# A nanobody against a bacterial 2-amino-thiazoline-4-carboxylic acid hydrolase

The surface this nanobody covers on bacterial 2-amino-thiazoline-4-carboxylic acid hydrolase runs across helices and onto neighbouring strands and loops. It mixes arginines and acidic side chains with aromatic and other nonpolar ones.

Target sequence: MDSTDVKNIPLFDEIKIQTKVILPILNALRAELGKEKADTLICNALRPHVRDVYHQIGERKSGTPHEKWEQVWDEVRPRIGENVERDFIKNDSNGREYNVKRCRFAEYFKELNEPELGTILMCDFDYYIAEIGDPIVELTRTQTIMEGADHCDFCYRFNKG

Starting nanobody: EVQLVESGGGLVQAGGSLRLSCAASGSDVIFDSMRWYRQAPGKQRELVASIRYDGKTGYVDSVKGRFTISRDNAENTLYLQMNSLKPEDTAVYYCWDRGTGFRIGEYWGQGTQVTVSS

Backbone model:
Amino acid sequence: MDSTDVKNIPLFDEIKIQTKVILPILNALRAELGKEKADTLICNALRPHVRDVYHQIGERKSGTPHEKWEQVWDEVRPRIGENVERDFIKNDSNGREYNVKRCRFAEYFKELNEPELGTILMCDFDYYIAEIGDPIVELTRTQTIMEGADHCDFCYRFNKG
Amino acid sequence: EVQLVESGGGLVQAGGSLRLSCAASGSDVIFDSMRWYRQAPGKQRELVASIRYDGKTGYVDSVKGRFTISRDNAENTLYLQMNSLKPEDTAVYYCWDRGTGFRIGEYWGQGTQVTVSS
């Protein structure tokens, strides 16, 4: 990428590029160490990195934790685009609830037979972004399409603080 | 398997202090993000305090200035120092760990009762 601004790359393209590099390395580690140990090493290496990516976005925002959380999503959501389809249930001052009925990221990682890697690279960022709004923005999500459910069940509670 | 065990609850007079502890076992990743919650009788569970992997802390308004969350990574233990306790702080207090790695989950302790008498 010759001097181009990478911040505008669609997130799905970025994730596919990352996965194409990570997966051969992960498979080499699995062959040497076994699946359980290799997967743990990769998870421990990637989790702080992915969290830092989203927390650095939050560090560039200003205002209350809730306002920062909203601004981070304002930056991130366009990069997701139409790859995630949401059905809103509730959106008011006390909370936000929606279901994700289709997630092309989940389709991609499930086709690779790597839903756990998909969780590390994608699904976990919802919690990392929620941490930017901590303690005001509290996320509960009990299931994901990535892990085999028919929808992801997002429930945000906006606490007083 | 992650197990979280709270201790340090009890009966205390208004204005007093308690120190809650949450010992974690069976997990190498509990140092990530942890929280204290509480649930008073007949009320919804509420977040009280949080601590991020990098040590940054957060508090809800009702406890700011009175409660301090901390952790000891060497001992795998989360703490909640509660000062200037009020009867409104009476609740069962729970520690919480998001659970990280390839399996996303939420791990809860069994809770410890805090009762603040007037």
């Amino acid at each position: 990428m010759d001097s181009t601004d990478v911040k505008n790359i669609p997130l799905f393209d970025e994730i596919k590029i990352q996965t194409k590099v990570i997966l051969p390395i992960l498979n080499a580690l699995r062959a040497e160490l076994g699946k359980e140990k290799a997967d743990t090493l990769i998870c421990n290496a990637l989790r702080p990195h992915v969290r830092d990516v989203y927390h650095q976005i939050g560090e560039r925002k200003s205002g209350t934790p809730h306002e920062k959380w909203e601004q981070v999503w304002d930056e991130v959501r366009p990069r997701i685009g139409e790859n995630v389809e949401r059905d809103f249930i509730k959106n008011d001052s006390n909370g936000r609830e929606y279901n994700v009925k289709r997630c092309r990221f989940a389709e991609y990682f499930k086709e690779l037979n790597e839903p756990e890697l998909g969780t590390i690279l994608m699904c976990d960022f919802d919690y990392y972004i929620a941490e930017i709004g901590d303690p005001i923005v509290e996320l509960t999500r009990t299931q994901t399409i990535m892990e085999g459910a028919d929808h992801c069940d997002f429930c945000y509670r906006f606490n007083k603080g | 398997e992650v197990q979280l065990v709270e201790s340090g609850g009890g009966l205390v007079q208004a204005g007093g202090s308690l120190r809650l502890s949450c010992a974690a076992s069976g997990s190498d990743v509990i140092f990530d993000s942890m929280r204290w919650y509480r649930q008073a009788p007949g009320k919804q569970r509420e977040l009280v305090a949080s601590i991020r992997y990098d040590g940054k802390t957060g508090y809800v308004d009702s406890v700011k200035g009175r409660f301090t969350i901390s952790r000891d990574n060497a001992e795998n233990t989360l703490y909640l120092q509660m000062n200037s306790l009020k009867p409104e702080d009476t609740a069962v207090y729970y520690c919480w760990d998001r659970g990280t790695g390839f399996r996303i989950g939420e791990y809860w302790g069994q809770g410890t009762q805090v009762t603040v008498s007037s």

All structures and effects on binding described here are computed, and none is measured. Residues are numbered sequentially along each chain, without an antibody numbering scheme. Each step swaps binder residues in the parent sequence, meaning the best design so far.

## The binder's loops and the target's arginines

Could Tyr53→Asp, in CDR2 where the tyrosine lies against target Arg51, weaken the interaction? Unlikely; predicted binding stays similar, and the parent sequence is kept. The aspartate forms a salt bridge with that arginine, and binder Asp32 gains a backbone hydrogen bond to it. These gains may simply offset the lost aromatic packing.

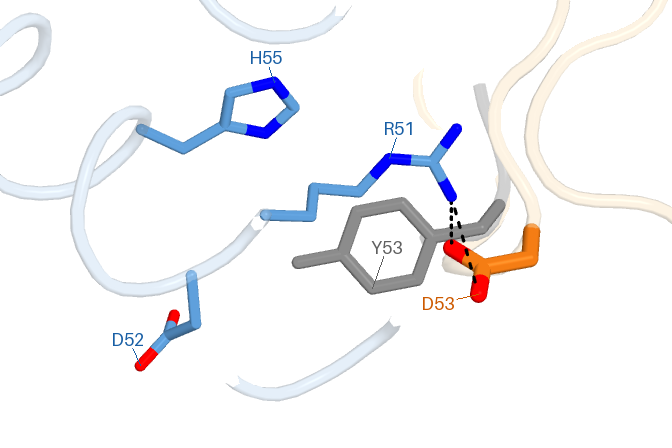
Tyr53→Asp beside target Arg51, Asp52 and His55, with the old side chain gray, the new one orange and target residues blue. These views use one predicted model apiece and draw its polar contacts as dashes; the text goes by what most predictions agree on, which may be fewer bonds.

Does Thr100→Arg, replacing a CDR3 threonine that rests on target Arg47, push affinity up or down? Neither, the prediction suggests, and the threonine stays. The new arginine only grazes Arg47, so its flexible chain may be keeping the like charges apart.

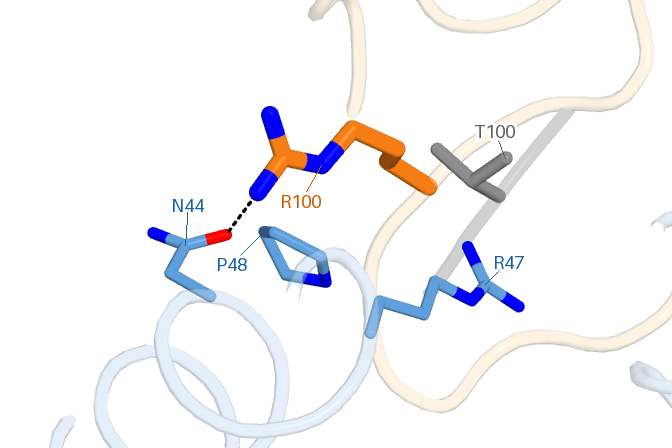
Thr100→Arg with target Asn44, Arg47 and Pro48.

In CDR1, Asp32 forms salt bridges with target Arg47 and Arg51, while Gly58 in CDR2 brushes target Pro135. Would Asp32→Arg/Gly58→Pro be expected to raise or lower binding? Lower it, most likely, and the pair is dropped. The model finds no reliable placement for this binder. Reversing the charge could repel the target's arginines, and proline could strain CDR2, but the two effects cannot be separated.

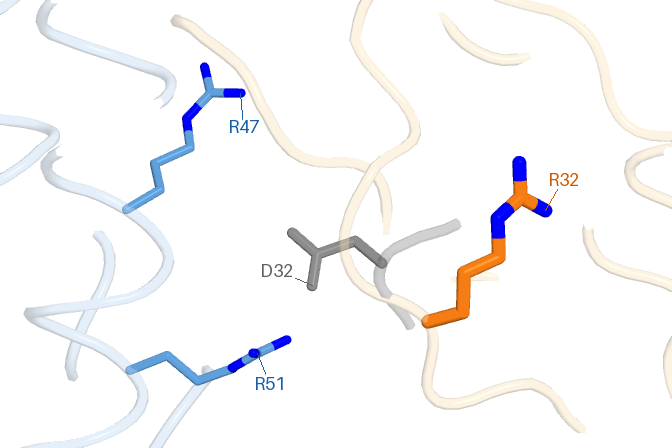
Asp32→Arg with target Arg47 and Arg51.

## CDR1 and the middle of CDR3

Could Met34→Ser, at a CDR1 position with no lasting target contact, weaken the interaction? Probably not; computed binding is about the same, and the swap is not adopted. Serine also stays clear of the target. This position usually points into a nanobody's core, so the result says little about what the swap might cost in stability.

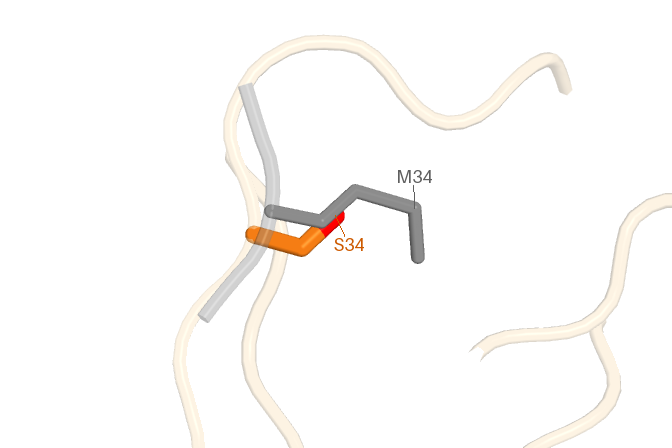
Met34→Ser, with no target residue near enough to draw.

Gly101 in CDR3 lightly touches target Cys43 and Arg47. Which way does Gly101→Ala push affinity? Sharply down, by prediction, so glycine stays. The variant has no dependable bound pose. There may be no room for even a methyl group here, or the loop may need backbone angles that only glycine adopts easily.

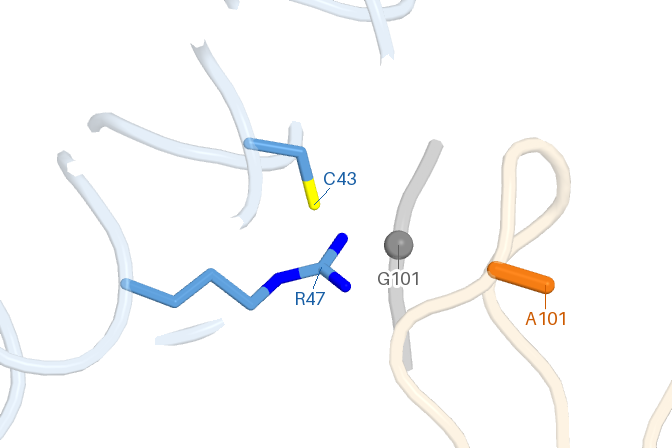
Gly101→Ala with target Cys43 and Arg47.

Next along CDR3, Phe102 sits against target Asp39, Cys43, Glu116 and Ile120. Should Phe102→Tyr raise or lower binding? Neither; the model leaves it essentially unchanged, and the parent sequence stands. Tyrosine meets the same residues, and its hydroxyl apparently finds no useful partner.

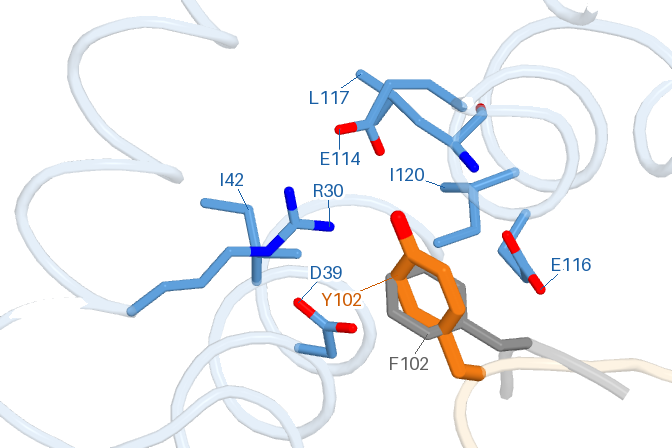
Phe102→Tyr among target residues including Asp39, Glu116 and Ile120.

## Around target Tyr127, Asp134 and Glu138

Could Thr57→Ala, at a CDR2 position that makes no steady contact, weaken the interaction? Unlikely; it is predicted to strengthen it, and this variant becomes the parent sequence. Alanine makes no steady contact either, but binder Asp32 now packs against target Tyr128 and hydrogen-bonds to it. A small shift in how the binder sits could be responsible, though the contacts do not show how the swap would cause one.

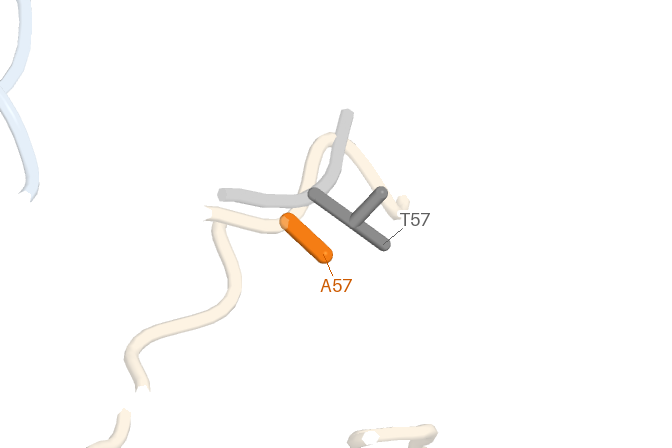
Thr57→Ala, with no target residue close enough to show.

Arg35 in CDR1 pairs with target Asp134 in the starting design, but in the current parent sequence only skims target Glu138 and Leu139. Does Arg35→Leu send affinity up or down? Far down, the model predicts, and it is discarded. No trustworthy pose emerges. Leucine removes a positive charge near an acidic stretch of the target, which may matter even without a fixed salt bridge.

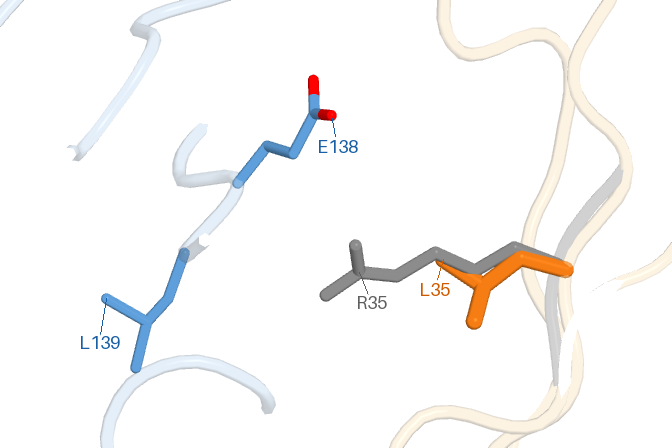
Arg35→Leu, laid onto the earlier design's pose, with target Glu138 and Leu139.

Would Glu106→Asp, at a CDR3 position just reaching target Tyr127, Thr140 and Arg141, be expected to raise or lower binding? Neither, most likely, so glutamate remains. Aspartate makes the same glancing contacts and also brushes target Thr142. With the charge preserved and the contact so light, the shorter chain seems to matter little.

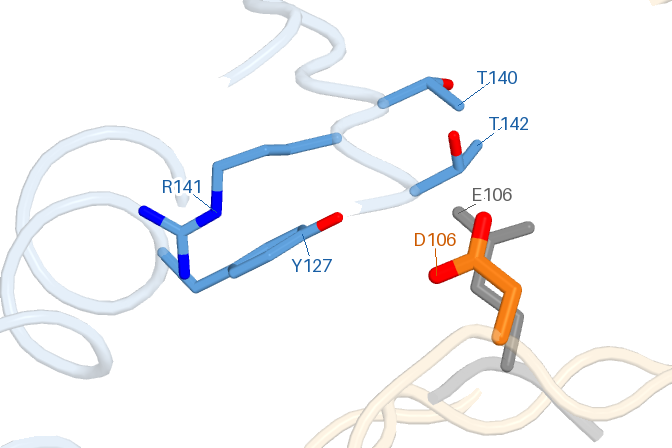
Glu106→Asp with target Tyr127, Thr140, Arg141 and Thr142.

Trp96, at the base of CDR3, leans on target Tyr127. Could Trp96→Arg weaken the interaction? Yes, predicted binding falls steeply, and the swap is rejected. The model cannot place the variant with confidence. A flexible, charged chain is probably a poor substitute for a broad ring that meets the tyrosine and may also support the loop.

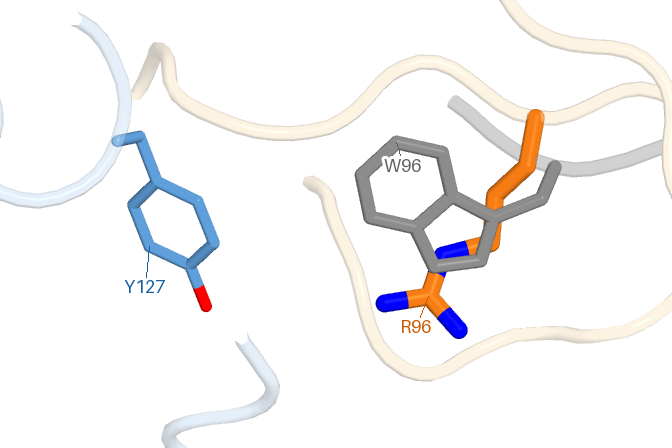
Trp96→Arg with target Tyr127.

Where does Ser50→Ile take affinity, given that this CDR2 serine now has only faint contact with target Asp134 and Pro135? In neither direction, the computation suggests, and serine is retained. Isoleucine packs on Asp134, and binder Arg52 reaches target Glu131, hydrogen-bonding to its backbone. Meanwhile binder Asp32 loses its packing on target Tyr128, as does binder Thr100 on target Arg47. The gains and losses plausibly cancel.

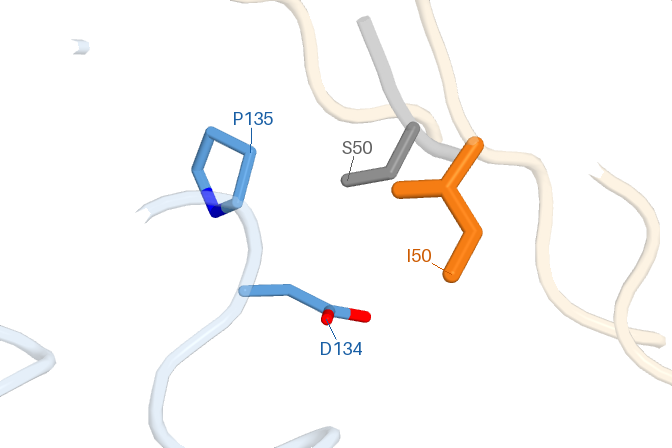
Ser50→Ile with target Asp134 and Pro135.

## The target's helical face

Ser33 in CDR1 touches and hydrogen-bonds to target Glu131, while Phe102 in CDR3 now rests on target Asp39, Glu116 and Ile120. Should Ser33→Leu/Phe102→Leu raise or lower binding? Raise it, according to the prediction, and both swaps enter the parent sequence. Leu33 only grazes target Glu131 and Asp134. Leu102 settles against target Asp39, Thr40 and Cys43, with a backbone hydrogen bond to target Arg47.

The charged contacts rearrange too. Binder Arg35 regains its salt bridge with target Asp134, binder Arg98 switches from target Asp124 to Glu131, and binder Asp32 leaves target Tyr128. A smaller side chain at 102 may let CDR3 sit closer to the helix, but neither swap can be credited alone.

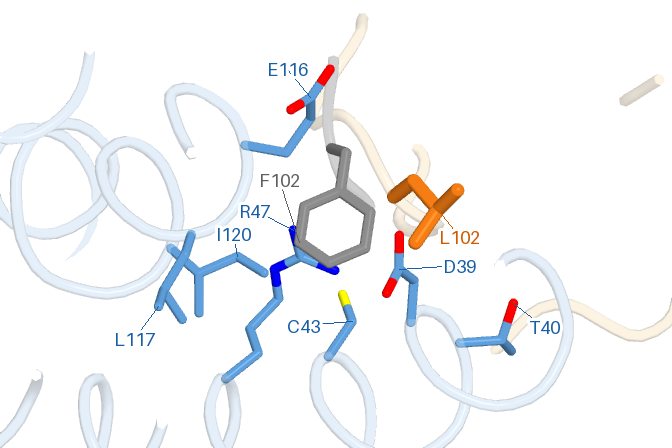
Phe102→Leu among target residues including Asp39, Thr40, Cys43 and Arg47.

Could Thr100→Arg weaken the interaction in this parent sequence, where the threonine has no steady target contact? Yes, the model expects weaker binding, and threonine is kept. The arginine now presses on target Arg47, with its charge close to both Arg47 and Arg51. Binder Arg98 loses its packing on target Glu131, as does binder Leu102 on target Cys43. The same swap was neutral when it barely reached Arg47, so the cost probably comes from like charges being brought together.

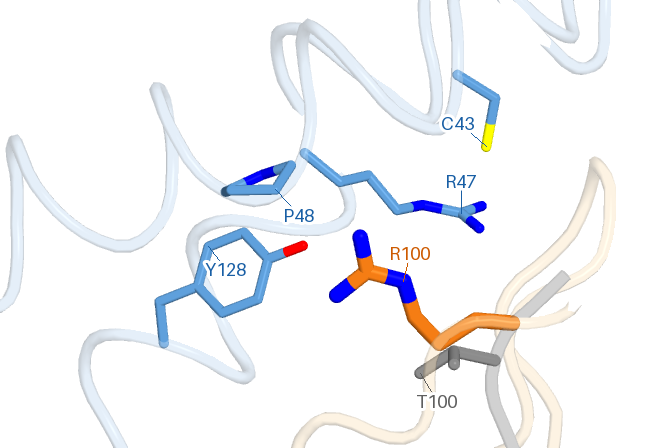
Thr100→Arg with target Cys43, Arg47, Pro48 and Tyr128.

In CDR1, Asp32 now forms a salt bridge with target Arg51, and Arg35 with target Asp134. Does Asp32→Ser/Arg35→Thr push affinity up or down? Down by a wide predicted margin, so neither is carried forward. No convincing pose remains, and short neutral side chains cannot supply either salt bridge. The result fits the earlier loss with leucine at 35, but does not isolate the role of Asp32.

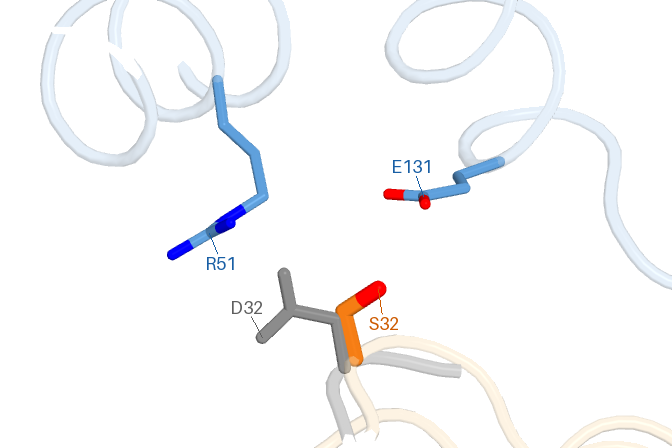
Asp32→Ser, laid onto the earlier design's pose, with target Arg51 and Glu131.

Tyr53 in CDR2 no longer keeps a steady contact with the target. Would Tyr53→Asp now be expected to raise or lower binding? Raise it greatly, most likely, and it joins the parent sequence. Asp53 forms a salt bridge with target Arg51, while binder Asp32 exchanges its own salt bridge there for a backbone hydrogen bond.

Unlike in the first step, the tyrosine has no packing to give up, which may explain the difference. The new acid may also offset binder Arg52 and Arg98, both now near target Arg51. Still, binder Arg98 loses its packing on target Tyr127, and binder Leu102 on target Cys43, so the contacts only partly explain a gain this large.

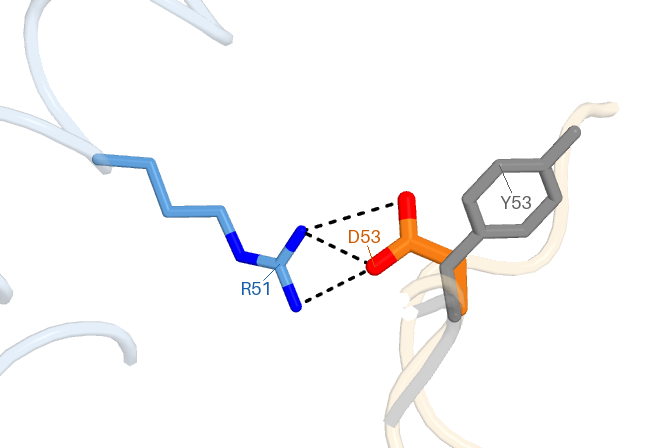
Tyr53→Asp with target Arg51.

Val29 in CDR1 has no lasting contact, and Glu106 in CDR3 just brushes target Tyr127. Could Val29→Ser/Glu106→Phe weaken the interaction? Yes, computed binding drops heavily, and the pair is set aside. Ser29 remains away from the target, while Phe106 packs on Tyr127. These contacts do not explain the loss, and either swap could be responsible.

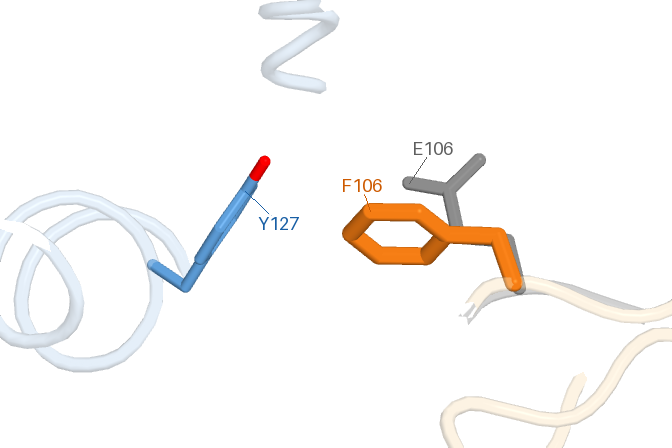
Glu106→Phe with target Tyr127.

## What this target wants from a binder

The best design overall carries Ser33→Leu/Tyr53→Asp/Thr57→Ala/Phe102→Leu. It has a confidently modelled interface and is predicted to bind far better than the starting nanobody.

Final nanobody: EVQLVESGGGLVQAGGSLRLSCAASGSDVIFDLMRWYRQAPGKQRELVASIRDDGKAGYVDSVKGRFTISRDNAENTLYLQMNSLKPEDTAVYYCWDRGTGLRIGEYWGQGTQVTVSS

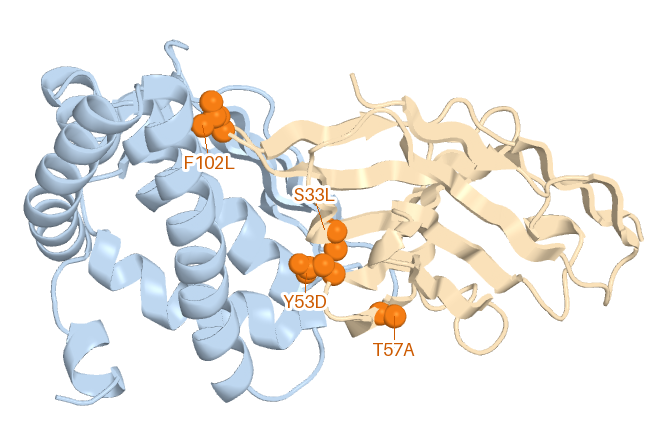
The final complex, with the target pale blue, the binder pale orange and side chains that differ from the start as orange spheres.

The predictions favor matching charge to each patch of the target. Its Arg47 and Arg51 suit an acidic partner, with binder Asp53 pairing with Arg51 and binder Asp32 alongside. The benefit of Asp53 depends on the rest of the sequence, and Asp32 is never changed alone. The target's acidic patch suits arginines, with binder Arg35 meeting target Asp134 and binder Arg98 meeting target Glu131.

In CDR3, the models favor glycine at 101, tryptophan at 96 and a nonpolar side chain at 102. Leucine there, adopted together with Leu33, lies against target Asp39 and Thr40, while binder Ile104 covers target Asp124, Tyr127 and Tyr128. Outside the contact surface, alanine is preferred to threonine at 57.

The binder's framework completes the interface, although no step tests it. Its Tyr37 hydrogen-bonds to target Glu138, its Leu47 rests on target Pro135 and Glu138, and its Arg45 and Asp61 make backbone hydrogen bonds with target Arg157 and Lys160 respectively.

The predictions argue against removing the charge at binder position 35, enlarging Gly101, exchanging Trp96 for arginine, or crowding the target's arginines with another at position 100.